The target was signal peptidase I from Candidatus Nitrosocosmicus arcticus, or possibly one domain of it. Enzymes of this family cut signal peptides from exported proteins.

Target sequence: MINSISFLYQSSFALTTFVAASDSMAPSIRTHDIVNTDENFSFDDLKIDDIIVFRAPDPAEENKTVVSRITAVIENGNNVTGNVVLCAPIAINNPIQERTILTKGDANECSIPGIDFPIDEQNYIGKVVSVVMAK

The binder was a nanobody (VHH) of 120 residues, numbered sequentially along the chain, as was the target.

Starting sequence: EVQLAESGGGLVEPGGSLRLSCAASGRISSSYRLGWGRQAPGKQRELVATISGDGSTYYVDSVKGRFTISRDNAKNTVYLQMNSLKPEDTAVYYCNAAADTRGEVLPISWGQGTQVTVSS

This is the structural model for those sequences.
Amino acid sequence: MINSISFLYQSSFALTTFVAASDSMAPSIRTHDIVNTDENFSFDDLKIDDIIVFRAPDPAEENKTVVSRITAVIENGNNVTGNVVLCAPIAINNPIQERTILTKGDANECSIPGIDFPIDEQNYIGKVVSVVMAK
Amino acid sequence: EVQLAESGGGLVEPGGSLRLSCAASGRISSSYRLGWGRQAPGKQRELVATISGDGSTYYVDSVKGRFTISRDNAKNTVYLQMNSLKPEDTAVYYCNAAADTRGEVLPISWGQGTQVTVSS
Repeated sequence: MINSISFLYQSSFALTTFVAASDSMAPSIRTHDIVNTDENFSFDDLKIDDIIVFRAPDPAEENKTVVSRITAVIENGNNVTGNVVLCAPIAINNPIQERTILTKGDANECSIPGIDFPIDEQNYIGKVVSVVMAK
Repeated sequence: EVQLAESGGGLVEPGGSLRLSCAASGRISSSYRLGWGRQAPGKQRELVATISGDGSTYYVDSVKGRFTISRDNAKNTVYLQMNSLKPEDTAVYYCNAAADTRGEVLPISWGQGTQVTVSS
């Protein structure tokens, strides 16, 4: 069998494919849609309105893979770019220095602590680059 | 960790039938969602049909009534019976597997694909 690793030589890797299992990003992504994700897209290049895939930050939810839209970036001592609407309060004991992302599902009214926040390089998986709707 | 091998593709006339098979190996449990996708030239890979561990099925509108997905858990095999085939069904067909776990999205493992060509 040809070793497929030898074909990763030269470039960005093939997109990682996910299937949507919830409507939390409706109408942008609905259950059964194919979600094509670039796992090589740099965390530092992420912007408000990008849709990303990540592992839930709460350790109790660590196996949960989430897709959500970036609504805020927090960095440099709690500097907030974007909008923060939380479903429940978050206790922040120390200023957030390193770039940290907050998301919200398109179908949700608010961001869910432990799911949508905090997102950093360790739990980030990739940026959604296309969605193929299941018609 | 899951390996998928498709077979049964070929050339068929419009109105004809084909049956695709996909053998799954590796760590497969009855909780896995199995399915088929397809990719026509110049298009993105799209979902065709899925079958959950409990036997529940889903079909995209373009194939409803013509395609039937089934699974044989004893053989770790998923099938796609394709009837009333049309030229627009021409594509490489890919078997897929996704662990049916807690998550808003599930990562998909894909097979190597089998070509289906519907042409007069």

The site centred on the target's Thr17–Val19 strand, the following loop through Ser24, and the Thr65–Val67 strand. The binder's CDR3 lay along these segments, pairing backbone with backbone. Its framework and CDR2 reached the target's His32, Ile34 and C-terminal stretch from Ser130 to Lys135.

All structures and binding outcomes here were computed, and none was measured. Each variant was built on the best design so far, called the reference, and compared with it. Substitutions always refer to the binder.

## Variant 1: four CDR3 positions

The substitutions were Ala98→Pro + Arg102→Asn + Leu106→Gln + Ile108→Arg. Ala98 had grazed the target's Val19, and Arg102 its Asn63 and Lys64. Leu106 had rested on Val19 and Ala21, and Ile108 on Thr17, Phe18 and Val19.

For this variant, the predicted strength of binding shrank sharply, and it was discarded. No reliable complex emerged. Putting polar groups on a largely hydrophobic strand was a plausible cause, but no single substitution could be blamed.

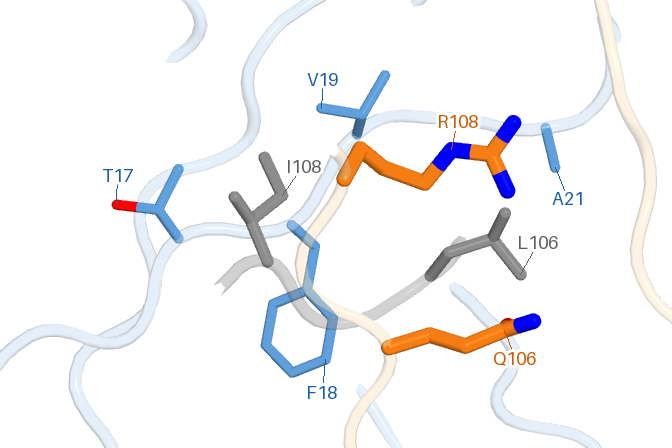
Ile108→Arg and Leu106→Gln near target Thr17, Phe18, Val19 and Ala21, with old side chains gray, new ones orange and target residues blue. Each close-up shows one of several predicted models, with close polar atoms joined by dashes; the text follows the consensus of the predictions, so the two can differ.

## Variant 2: position 106

Leu106→Val shortened a CDR3 residue that touched the target's Val19 and Ala21 and made a backbone hydrogen bond with Val19.

Set against the reference, this variant was a weaker predicted binder and was not kept. The hydrogen bond survived, but both side-chain contacts disappeared, as did the contact of binder Val60 with target Lys135. Valine probably lacked the reach of leucine.

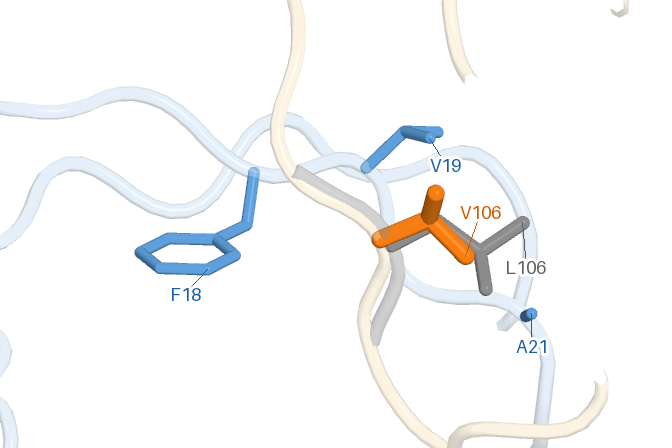
Leu106→Val beside target Phe18, Val19 and Ala21.

## Variant 3: position 105

Val105→Gln replaced a CDR3 residue nestled among the target's Phe18, Val19, Ala20, Thr65 and Val67, its backbone bonded to Thr65.

Modelled binding was greatly diminished, so valine stayed. The variant could not be placed on the target with confidence. Burying an amide costs its hydrogen bonds to water, and these mostly nonpolar surroundings probably offered little in return.

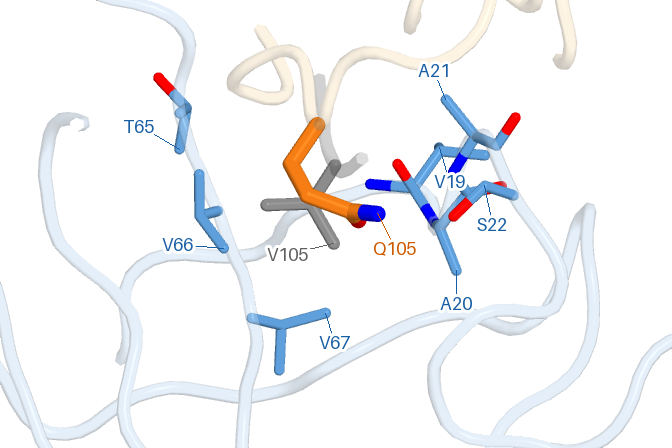
Val105→Gln among target Val19, Ala20, Thr65 and Val67.

## Variant 4: positions 33 and 108

Arg33→Tyr + Ile108→Val changed CDR1 and CDR3. Arg33 had brushed the target's Val19–Ala21 and His32, while Ile108 had covered Thr17–Val19.

Under this pair, computed affinity moved downward, and the reference stood. Val108 kept the same partners, but Tyr33 found no stable contact. Binder Leu106 lost its packing against Val19, and Val60 lost touch with target Lys135, while Asp61 lost its backbone bond to it. The fit seemed to loosen, through either substitution or both.

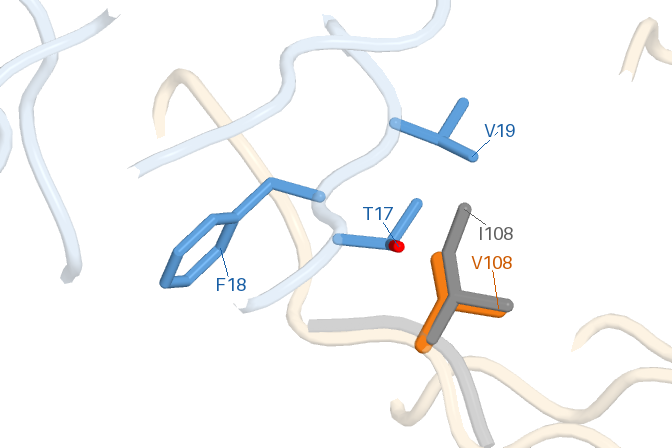
Ile108→Val against target Thr17, Phe18 and Val19.

## Variant 5: positions 58 and 106

Tyr58→Met + Leu106→Arg altered two separate patches. Tyr58, in CDR2, had lain against the target's His32 and Ala134, and Leu106 against Val19 and Ala21.

On this prediction, the pair would make binding much weaker, and it was rejected. Met58 reached only His32, which binder Leu47 no longer touched. Arg106 kept the backbone bond and the Ala21 contact but stopped packing against Val19. Losing a flat ring and placing a charge on a nonpolar surface could each have contributed.

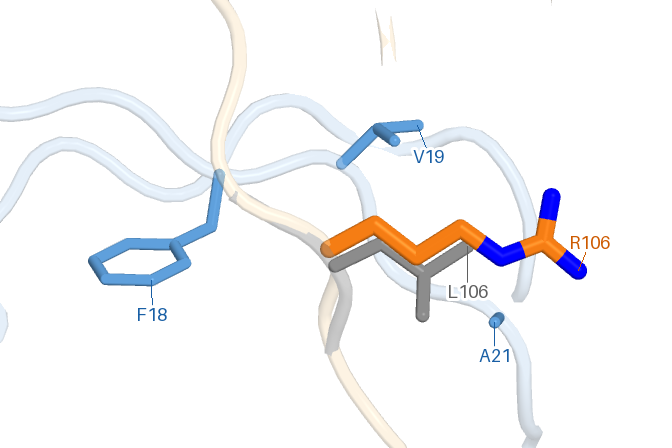
Leu106→Arg beside target Phe18, Val19 and Ala21.

## Variant 6: position 106

Leu106→Thr put a small polar residue where leucine had met the target's Val19 and Ala21.

This variant was dropped, as it was predicted to bind worse. Like valine, threonine retained only the backbone bond. Binder Arg33 now leaned on Val19, but Val60 and Asp61 lost interactions with target Lys135. The resemblance to valine suggested a problem of shape more than polarity.

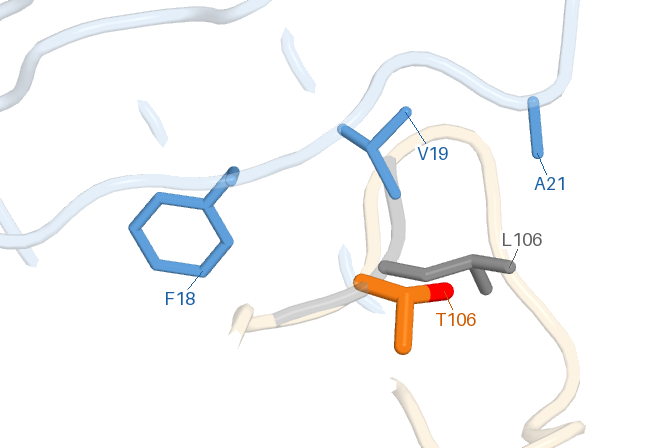
Leu106→Thr beside target Phe18, Val19 and Ala21.

## Variant 7: position 98

Ala98→Tyr enlarged a residue at the start of CDR3 that had only skimmed the target's Val19.

For this variant, the predicted strength of binding grew, and it became the reference. Tyr98 settled against Val19, probably covering hydrophobic surface that alanine had left open. The gain came despite apparent costs. Binder Leu106 gave up its packing against Val19, Val105 lost its backbone bond to Thr65, and Arg102 came near the like-charged target Lys64.

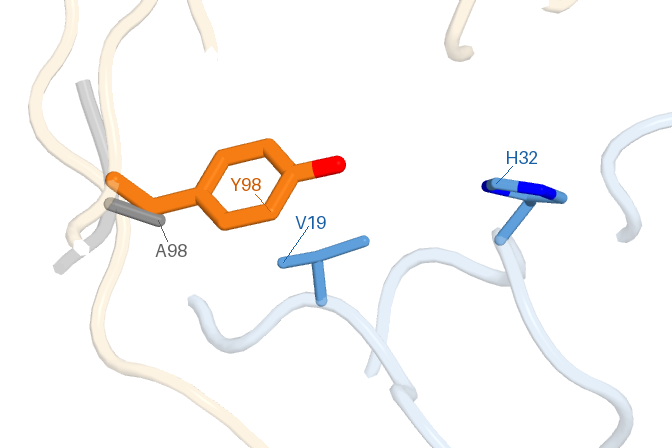
Ala98→Tyr near target Val19 and His32.

## Variant 8: position 98

Tyr98→His exchanged the ring resting on the target's Val19 for a smaller one.

Set against the reference, this variant was a weaker binder in the model, so tyrosine remained. His98 still touched Val19, and binder Val105 even regained its bond to Thr65. The contacts did not explain the loss, though a smaller, more polar ring may have covered valine less well.

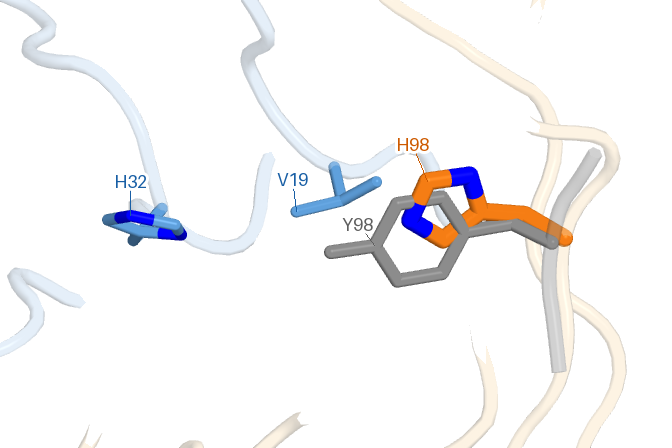
Tyr98→His near target Val19 and His32.

## Variant 9: position 106

Leu106→Ile moved the branch point of a residue that now touched the target's Ala21 and kept its backbone bond to Val19.

Predicted binding was diminished, and the variant was set aside. Ile106 made the same contacts, and binder Val105 recovered its bond to Thr65. Binder Arg102 moved away from target Lys64 but lost a salt bridge to Glu61. Isoleucine, valine and threonine all branch next to the backbone, which may have suited this loop poorly, but the contacts gave no clear cause.

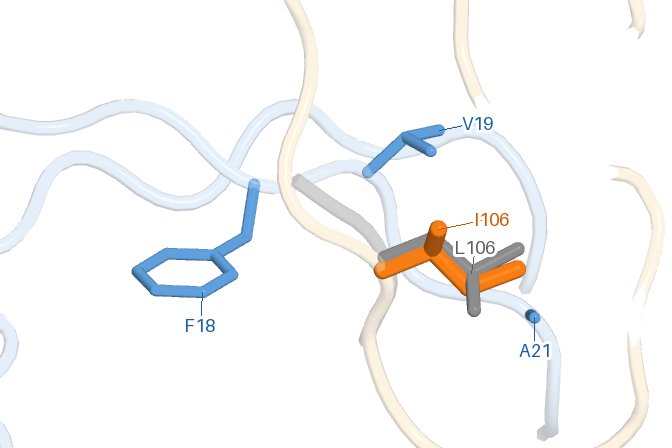
Leu106→Ile beside target Phe18, Val19 and Ala21.

## Variant 10: positions 103 and 106

Gly103→Asp + Leu106→Ile changed two CDR3 residues. Gly103 had made only glancing contact with the target's Ala21, Lys64 and Thr65, while Leu106 had rested on Ala21.

Under this pair, computed affinity moved upward, and both substitutions entered the reference. Asp103 lay against Thr65 and hydrogen-bonded to its backbone, while binder Val105 ceased to touch that residue. Binder Arg102 no longer sat close to target Lys64, and Ile106 kept leucine's contacts. Since Leu106→Ile alone had been unfavorable, the credit pointed to Asp103, which probably anchored the loop in a way glycine could not.

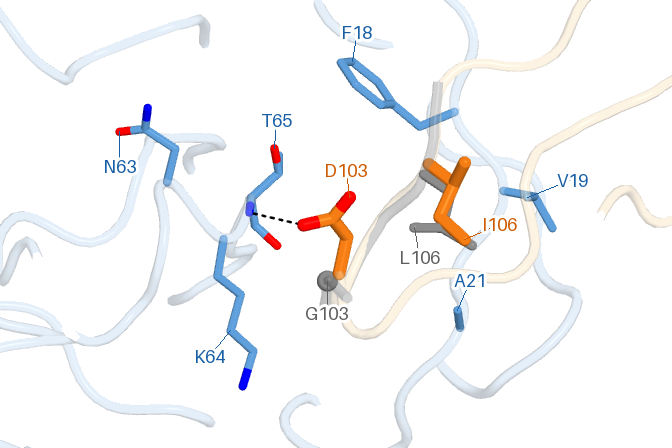
Gly103→Asp and Leu106→Ile with target Val19, Ala21, Lys64 and Thr65.

## Variant 11: four CDR3 positions

The substitutions were Tyr98→Gly + Arg102→Tyr + Ile106→Gln + Ile108→Pro. Tyr98 had covered the target's Val19, Arg102 had brushed Glu62 and Lys64, and Ile106 had touched Ala21. Ile108 had met Phe18 and made a backbone bond with Thr17.

On this prediction, the set would make binding far weaker, and it was discarded. No trustworthy arrangement was found. Glycine removed the ring over Val19, and proline, lacking an amide hydrogen, could have disrupted strand pairing. The individual effects remained unresolved.

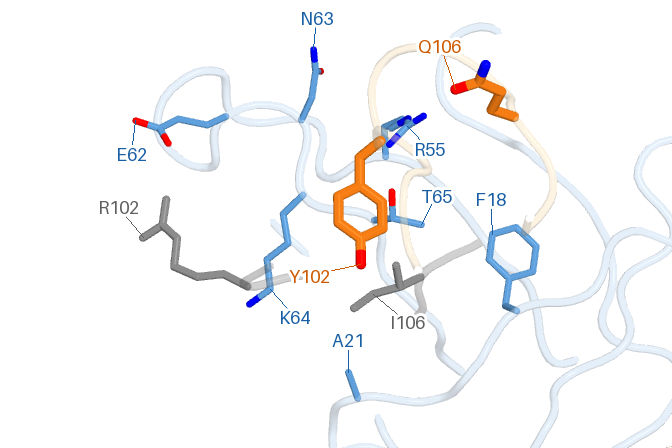
Arg102→Tyr and Ile106→Gln, laid onto the earlier design's pose, near target Phe18, Ala21, Glu62 and Lys64.

## Variant 12: all three CDRs

The substitutions were Ser30→Pro + Arg33→His + Tyr58→Phe + Ile108→Leu. Ser30 and Arg33 had no lasting target contact. Tyr58 had lain against the target's His32 and Ala134, and Ile108 against Phe18.

This variant was a keeper, predicted to bind better, and all four substitutions went forward. Leu108 spanned Thr17, Phe18 and Val19 while retaining the backbone bond. Phe58 kept tyrosine's partners, and binder Leu47 gained a contact with Ala134. Pro30 and His33 stayed clear of the target. Broader nonpolar packing may have helped, but no substitution could be credited alone.

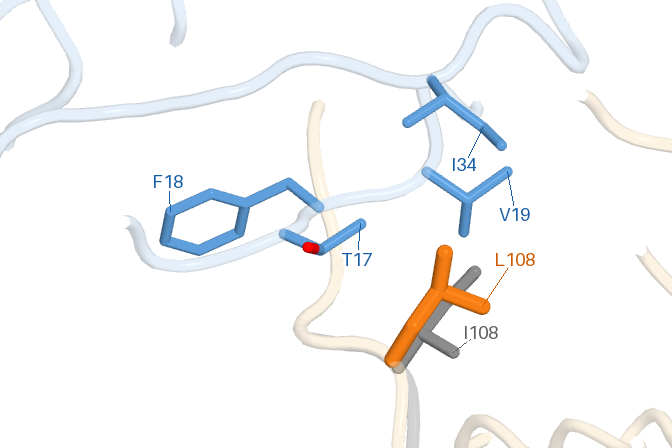
Ile108→Leu near target Thr17, Phe18, Val19 and Ile34.

## Variant 13: positions 104 and 108

Glu104→Asp + Leu108→Ile changed two CDR3 residues. Glu104 had hydrogen-bonded to the target's Ser24 and the Val67 backbone, touched Ser22, Lys64 and Val66, and paired its backbone with Ala21 and Thr65. Leu108 had covered Thr17–Val19.

For this variant, the predicted strength of binding persisted at about the same level, and the reference was retained. The shorter Asp104 kept the backbone pairing but traded the Ser24 and Val67 bonds for a hydrogen bond to Ser22 and a salt bridge to Lys64. Ile108 no longer touched Val19. The gains and losses appeared to balance.

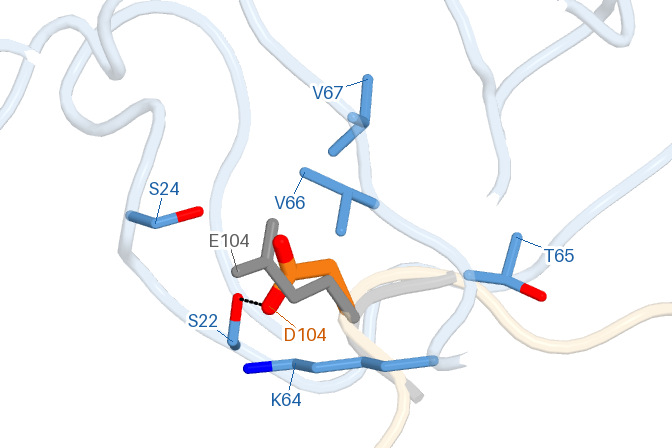
Glu104→Asp among target Ser22, Ser24, Lys64 and Val67.

## Variant 14: positions 58 and 104

Phe58→Tyr + Glu104→Asp added a hydroxyl to the ring on the target's His32 and Ala134, and shortened the acid that reached Ser24 and Val67.

Set against the reference, this variant was a roughly equivalent predicted binder and was not adopted. Tyr58 kept the same partners, and Asp104 again turned to Ser22 and Lys64. Together with the preceding variant, this suggested that either acid could find polar partners here.

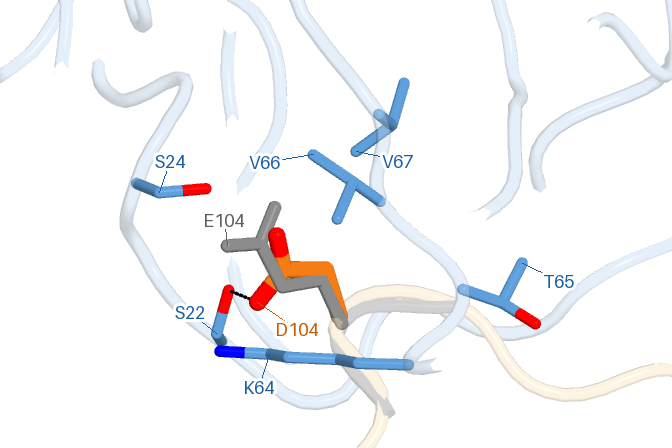
Glu104→Asp with target Ser22, Ser24, Lys64 and Thr65.

## Variant 15: CDR2 and CDR3

The substitutions were Phe58→Tyr + Arg102→Gln + Glu104→Met + Leu108→Asp. Phe58 had met the target's His32 and Ala134, and Arg102 had skirted Glu61, Glu62 and Lys64. Glu104 had bonded to Ser24 and Val67, and Leu108 had covered Thr17–Val19.

Modelled binding was severely diminished, and the variant was rejected. It yielded no dependable complex. Methionine could not replace the acid's hydrogen bonds, and aspartate would bring charge to a hydrophobic patch. Both were plausible causes, though neither was tested alone.

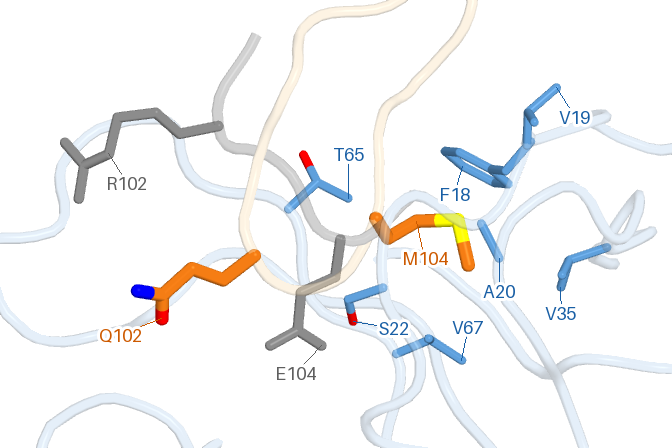
Glu104→Met and Arg102→Gln, with target Val19, Ser22, Thr65 and Val67.

## The resulting design

The best design was variant 12, carrying Ser30→Pro + Arg33→His + Tyr58→Phe + Ala98→Tyr + Gly103→Asp + Leu106→Ile + Ile108→Leu. It was predicted to bind far better than the starting nanobody, with a confidently modelled interface.

Final sequence: EVQLAESGGGLVEPGGSLRLSCAASGRISPSYHLGWGRQAPGKQRELVATISGDGSTFYVDSVKGRFTISRDNAKNTVYLQMNSLKPEDTAVYYCNAYADTRDEVIPLSWGQGTQVTVSS

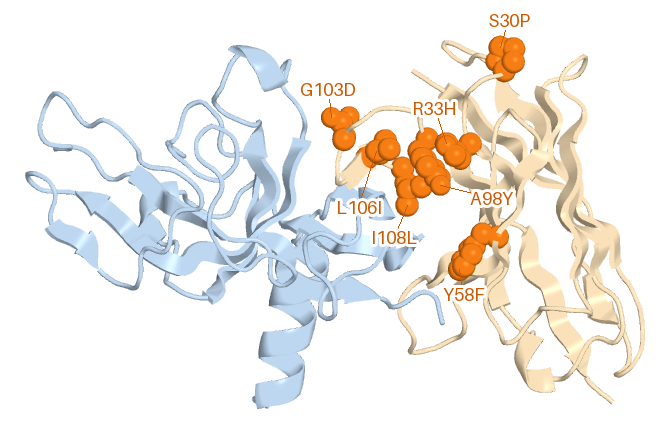
The final complex, with the target pale blue, the binder pale orange and side chains differing from the start as orange spheres.

## What the target wanted

The predictions favored a CDR3 that paired its backbone with the target's Thr17, Val19, Ala21 and Thr65 and covered the adjoining nonpolar surface. That meant tyrosine at binder position 98 over Val19, valine at 105 among Phe18, Ala20, Val53 and Val67, and leucine or isoleucine at 108. Position 106 suited a hydrophobic side chain long enough to reach Ala21. Leucine did better there in direct comparison, although isoleucine was carried forward with Asp103.

At the polar edge of the site, the predictions favored aspartate at 103 and either acid at 104. On the second patch, phenylalanine or tyrosine at 58 suited the target's His32 and Ala134. The binder's Gln44, Leu47, Val60, Asp61 and Trp110 added framework contacts, and Pro107 rested on Phe18, but none of these was varied.

The predictions argued against glutamine at 105, short side chains at 106 and histidine in place of Tyr98. With less certainty, because they appeared only in combinations, they also disfavored charge at 106 or 108, proline at 98 or 108, and loss of the ring at 58 or the acid at 104.